# Swaps in a minibinder against a Sphingobacteriaceae clan AA aspartic protease

Target sequence: MEEFIIPLQLINLQGDGFHLLVEVFVYGQSFNLVLDTGASKTSLDKDTITLLLEGEDTIQHLPDQHAVGLGTTTMERYIAVLPEFKIGDLGITAYEVPVFDLSTIKYAYEQLNLPSVIGVLGGDILVEYQAVIDYKSLIMRLCK

Starting binder: DDDDDDDDDDYLFFAIILVLYRILYELIRVILRNNDDDNEEAREELEEVEEEEDEEIEKFLSQ

All structures and binding outcomes here were computed predictions, and none was measured.

## The first helix and the target's strands

Candidate 1 swapped F to W at position 13 of the binder, and the predicted effect was neutral. Both rings, projecting from the binder's first helix, lay against target R77, I79, P98 and F100. The patch apparently had room for a larger aromatic group, but tryptophan found no new partner there. The starting design remained the running best.

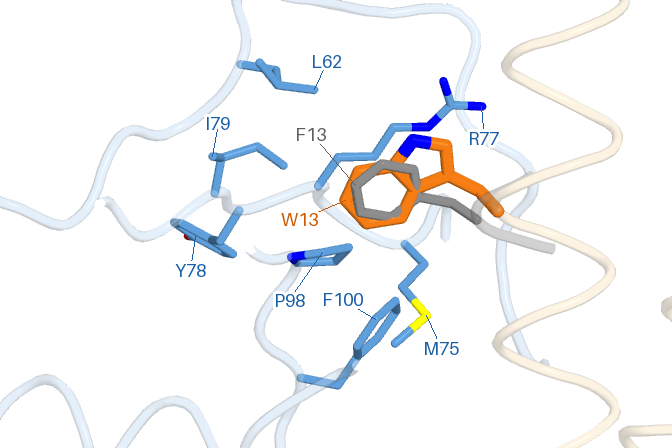
F to W at position 13, with the old side chain gray, the new one orange and target residues, including I79 and F100, blue. Here and below, any dashes link polar atoms that lie close in one sampled model; the description keeps to bonds found in a majority of the models.

Candidate 2, D to N at position 10, made no appreciable predicted difference. The aspartate had only grazed target R77, while the asparagine rested against target G69. Neither the charge nor the new contact seemed to matter much, and the swap was dropped.

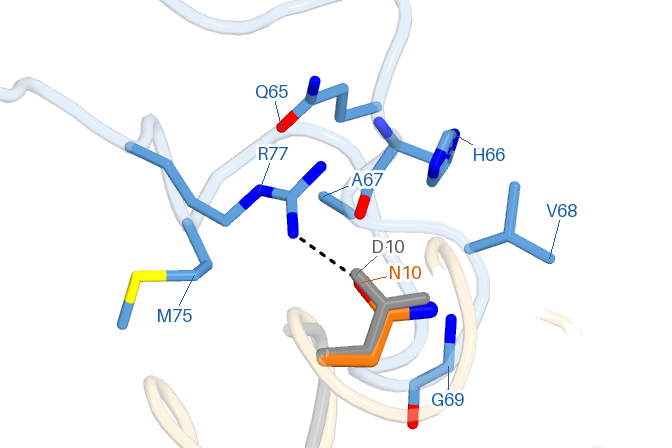
D to N at position 10, near target G69 and R77.

Candidate 3 swapped L to D at position 20 and gave a large predicted loss. The leucine had sat among target F100, L102 and I105; with aspartate, the binder could not be placed reliably. A likely reason was the cost of burying a charge in a hydrophobic patch with nothing to replace the surrounding water.

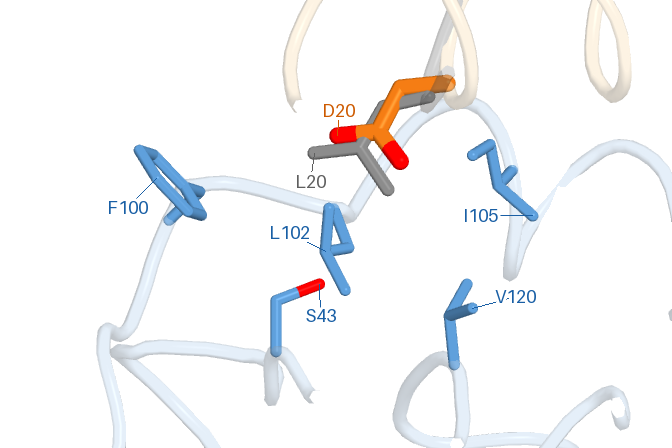
L to D at position 20, with target F100, L102 and I105.

Candidate 4 combined F to W at position 13, L to I at position 20, E to L at position 45 and E to A at position 55. The result was a predicted gain, and it became the running best. Binder W13 kept the old ring's partners and also reached target L62, while binder I20 stayed on target F100 and L102 but traded I105 for M75.

In the binder's second helix, L45 met target T104 and Y107, where glutamate had made no lasting contact, and A55 brushed target T73 and T74. Binder Y21 and E56 also engaged target M75, the latter through a backbone hydrogen bond, although binder R29 lost its salt bridge to target D16. Broader packing across both helices may have explained the gain, but no single swap could be credited.

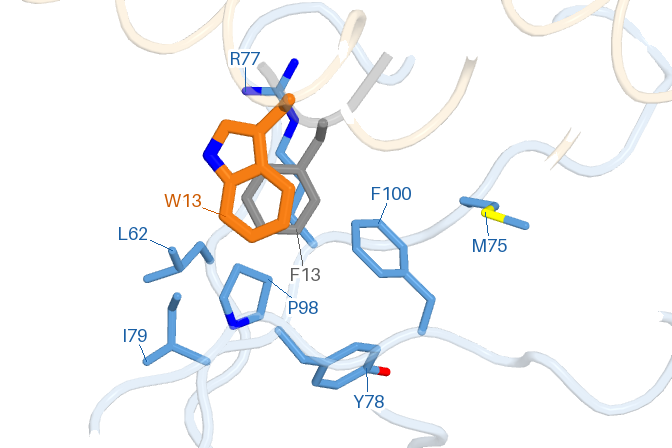
F to W at position 13, with target L62, R77, I79, P98 and F100.

## Around target H19 and R77

Candidate 5 carried D to N at position 10, E to Q at position 26, R to K at position 33 and E to K at position 47. Predicted binding stayed about level, so none was kept. Binder N10 replaced a salt bridge to target R77 with a hydrogen bond, Q26 still bonded to target H19, and K47 had no steady partner. Binder K33 preserved the salt bridge to target D16 but let go of Q14. Similar polar groups seemed largely able to stand in for one another.

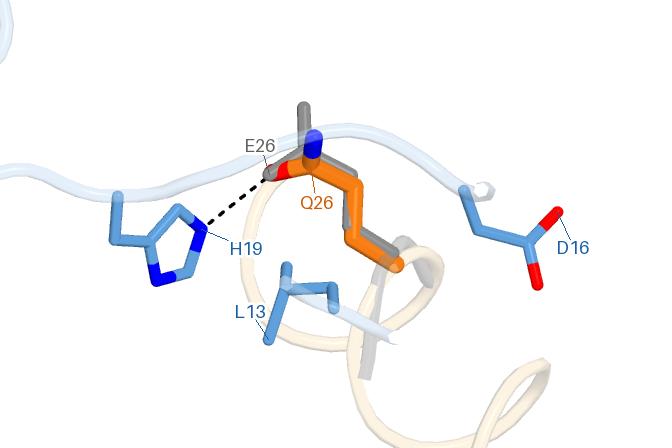
E to Q at position 26, beside target L13, D16 and H19.

Candidate 6 swapped L to K at position 12, L to F at position 27, K to S at position 59 and Q to I at position 63. The predicted effect was strongly negative, and no dependable complex emerged. Binder L27 had fitted among target H19, A108, Y109 and L112, where a ring may have been too bulky. The swaps also put a positive charge where leucine had touched target K41, removed the lysine paired with target D64 and replaced the glutamine on target H66. Any of these could have contributed.

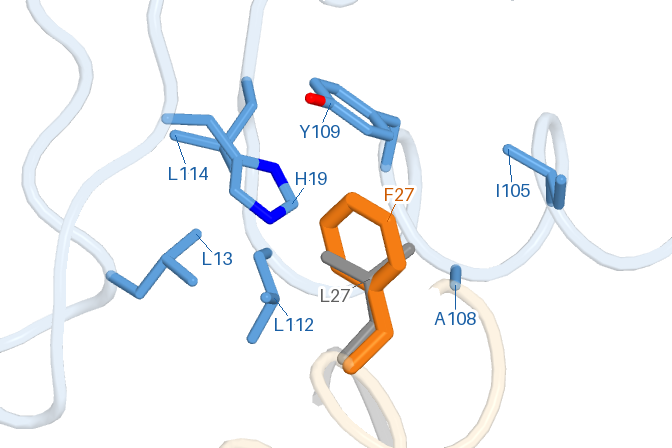
L to F at position 27, among target H19, A108, Y109 and L112.

Candidate 7, E to D at position 26, brought neither a predicted gain nor a loss. The shorter acid still hydrogen-bonded to target H19, suggesting some tolerance in side-chain length. The running best kept its glutamate.

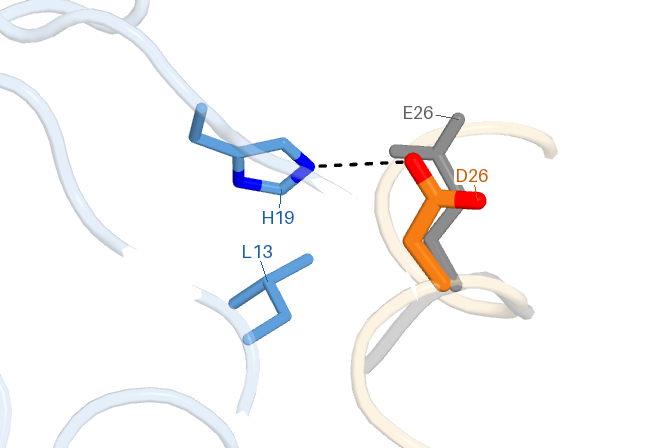
E to D at position 26, with target L13 and H19.

Candidate 8 swapped D to Q at position 10 and left the prediction essentially unchanged. In the running best, the aspartate formed a salt bridge with target R77 but also lay near the negative target D64. Glutamine made no steady contact, so giving up an attraction and a repulsion together may have evened out. The candidate was set aside.

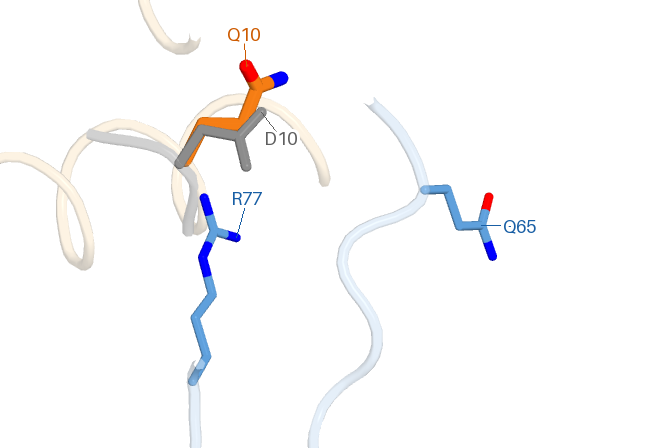
D to Q at position 10, near target Q65 and R77.

Candidate 9 joined L to Y at position 27, I to T at position 31, A to L at position 55 and K to D at position 59. A large predicted loss followed, with no trustworthy placement of the binder. Tyrosine may have crowded the leucine's pocket, and threonine offered less hydrophobic surface where isoleucine had met target A108, Q111 and L112. Binder L55 added bulk near target T73 and T74, while D59 could have repelled target D64. These effects could not be separated.

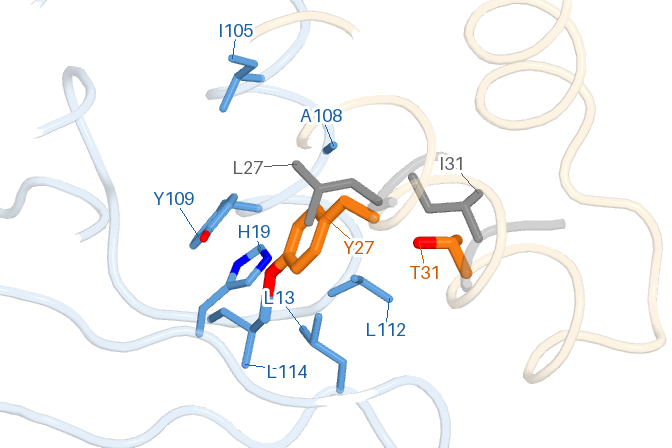
L to Y at position 27 and I to T at position 31, with target H19, A108, Y109 and L112.

Candidate 10 made only the swap of L to E at position 27, and its predicted effect was sharply negative. The leucine's contacts with target H19, A108, Y109 and L112 gave way to an uncertain binding arrangement. This isolated position 27 as sensitive, probably because its mostly nonpolar pocket was a poor home for a carboxylate.

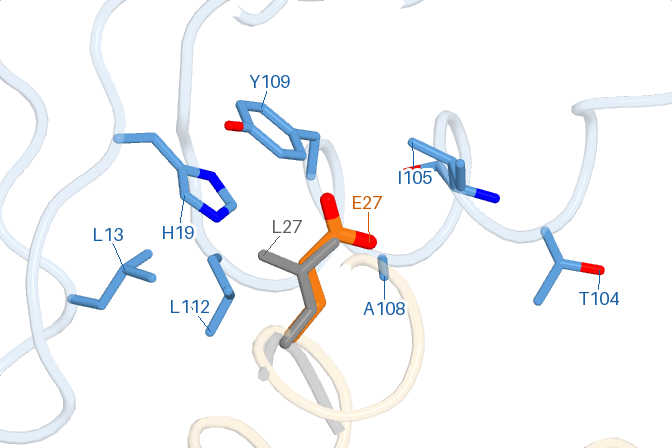
L to E at position 27, among target H19, I105, A108, Y109 and L112.

## Beside the target's helix

Candidate 11 paired D to Q at position 10 with L to A at position 24. It produced a predicted gain and became the running best. Binder Q10 again had no steady partner, and A24 only skimmed target T104 and I105, against which leucine had packed. Nearby, binder L27 gained target L13 and I105 while leaving L112, and binder R22 lost its salt bridge to target D36.

Since the glutamine alone had been neutral, the alanine was implicated, by itself or in combination. A smaller side chain may have let the helix settle more comfortably against the target.

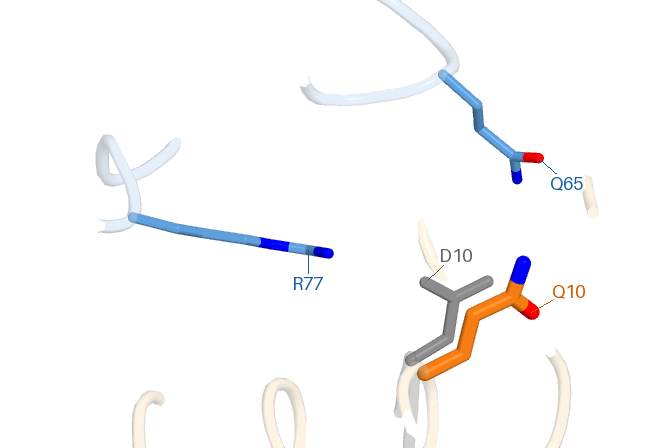
D to Q at position 10, shown with target Q65 and R77.

Candidate 12 swapped I to L at position 28, with a positive predicted effect, and took over as the running best. Isoleucine had scarcely reached target T104, whereas leucine lay against both T104 and Y107. Branching farther from the backbone apparently suited this surface, enough to outweigh a lost hydrogen bond from binder E41 to target Y107.

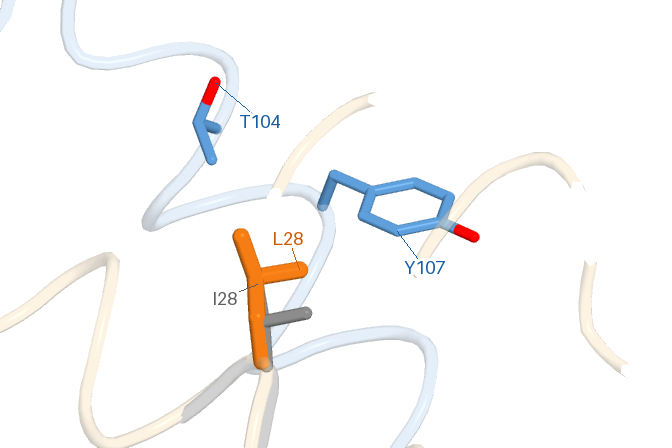
I to L at position 28, beside target T104 and Y107.

Candidate 13 combined L to F at position 28 with E to A at position 56, and the predicted loss was large. The ring retained target T104 and Y107 and added A108. Alanine, however, gave up the glutamate's contact with target T74 and its hydrogen bond to the M75 backbone, and binder Y21 also left target M75. Losing that second-helix anchor was a plausible cause, though the ring could not be cleared.

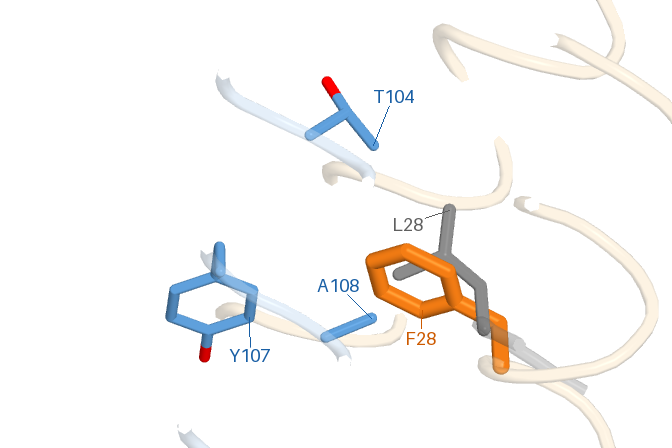
L to F at position 28, with target T104, Y107 and A108.

## The target's loops and the rim

Candidate 14 swapped V to H at position 19 and N to V at position 39, for a predicted loss. Binder V19 had touched target A39; histidine added target G38 and D36, hydrogen-bonding to the latter. In the binder's loop, V39 lost the asparagine's faint contact with target Y107 and Q111. The contacts did not readily explain the loss, although partly burying a polar ring can cost more than a hydrogen bond returns.

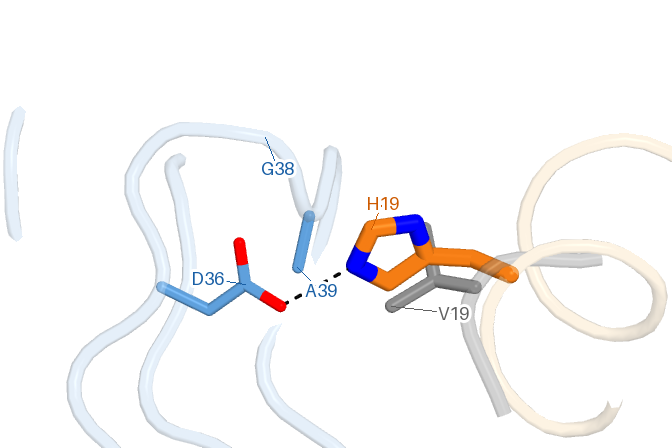
V to H at position 19, near target D36, G38 and A39.

Candidate 15, E to Q at position 26, was predicted to be on a par with the running best and was not adopted. Glutamine kept the contact with target L13 and the hydrogen bond to H19, and added a bond to the target's D16 backbone. The extra bond may merely have replaced one with water.

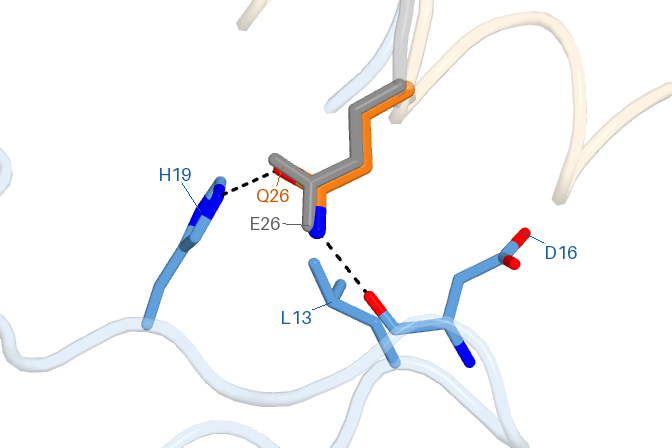
E to Q at position 26, with target L13, D16 and H19.

Candidate 16 carried R to K at position 33, E to R at position 41, A to P at position 42 and E to P at position 52. The predicted effect was strongly negative. Binder K33 still paired with target D16, but R41 lost the glutamate's contact with target Y107, and neither proline made steady contact. The binder shifted, taking its Y21 off target M75 and its L28 off target Y107. Proline lacks the backbone hydrogen that a helix relies on, so distortion of the second helix was a reasonable but unisolated explanation.

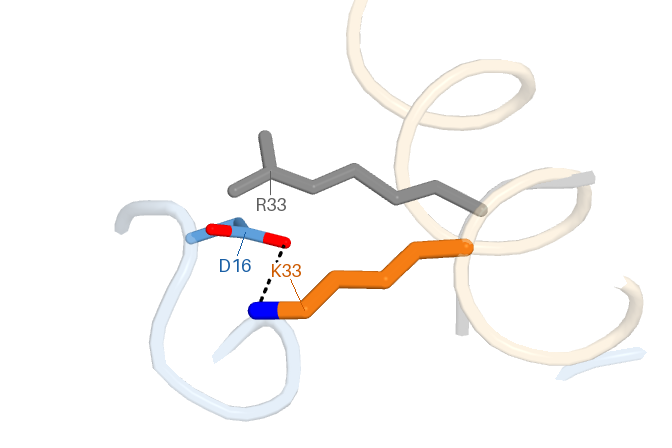
R to K at position 33, beside target D16.

Candidate 17 paired E to Q at position 26 with D to G at position 37, and the predicted effect was negligible. Glutamine again added a hydrogen bond to the backbone of target D16, while binder loop position 37 had no lasting contact before or after. Both sites appeared tolerant of these swaps, and the running best stood.

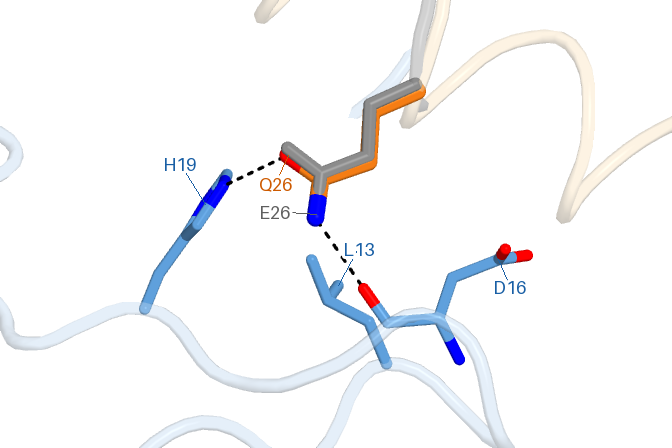
E to Q at position 26, near target L13, D16 and H19.

## The whole interface

Candidate 12 was the best overall, a large predicted gain over the start. It carried Q10, W13, I20, A24, L28, L45 and A55.

Final binder: DDDDDDDDDQYLWFAIILVIYRIAYELLRVILRNNDDDNEEARELLEEVEEEEDAEIEKFLSQ

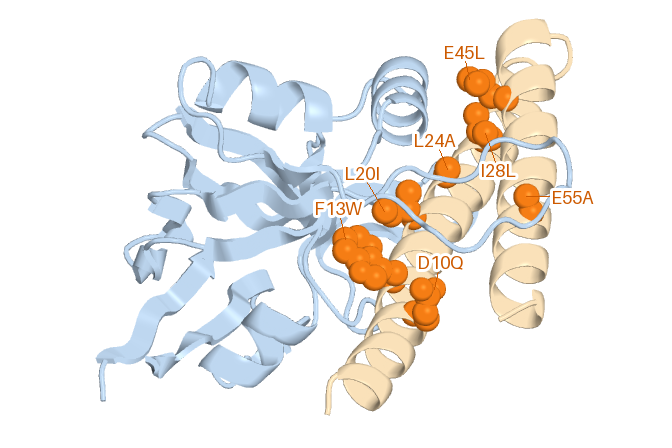
The final complex, with the target pale blue, the binder pale orange and side chains that differ from the start as orange spheres.

The predictions favored a continuous hydrophobic face on the binder's first helix. That meant an aromatic residue at position 13 and aliphatic ones at 16, 17 and 20 around target F100, with I23, L27 and I31 against the target's helix. Fit seemed to count for more than size, with a small side chain favored at 24 and leucine over isoleucine at 28.

The favored designs also kept the second helix engaged, with binder L45 on target Y107, E56 bonded to the target's M75 backbone and K59 paired with target D64. At the rim, binder position 26 accepted an acid or amide able to bond to target H19, either positive residue at 33 reached target D16, and position 10 needed no charge.

The clearest thing to avoid was an acid at binder position 20 or 27. On the weaker evidence of combined swaps, the predictions also disfavored aromatic rings at 27 or 28, histidine at 19, removal of E56 or K59, and prolines in the second helix.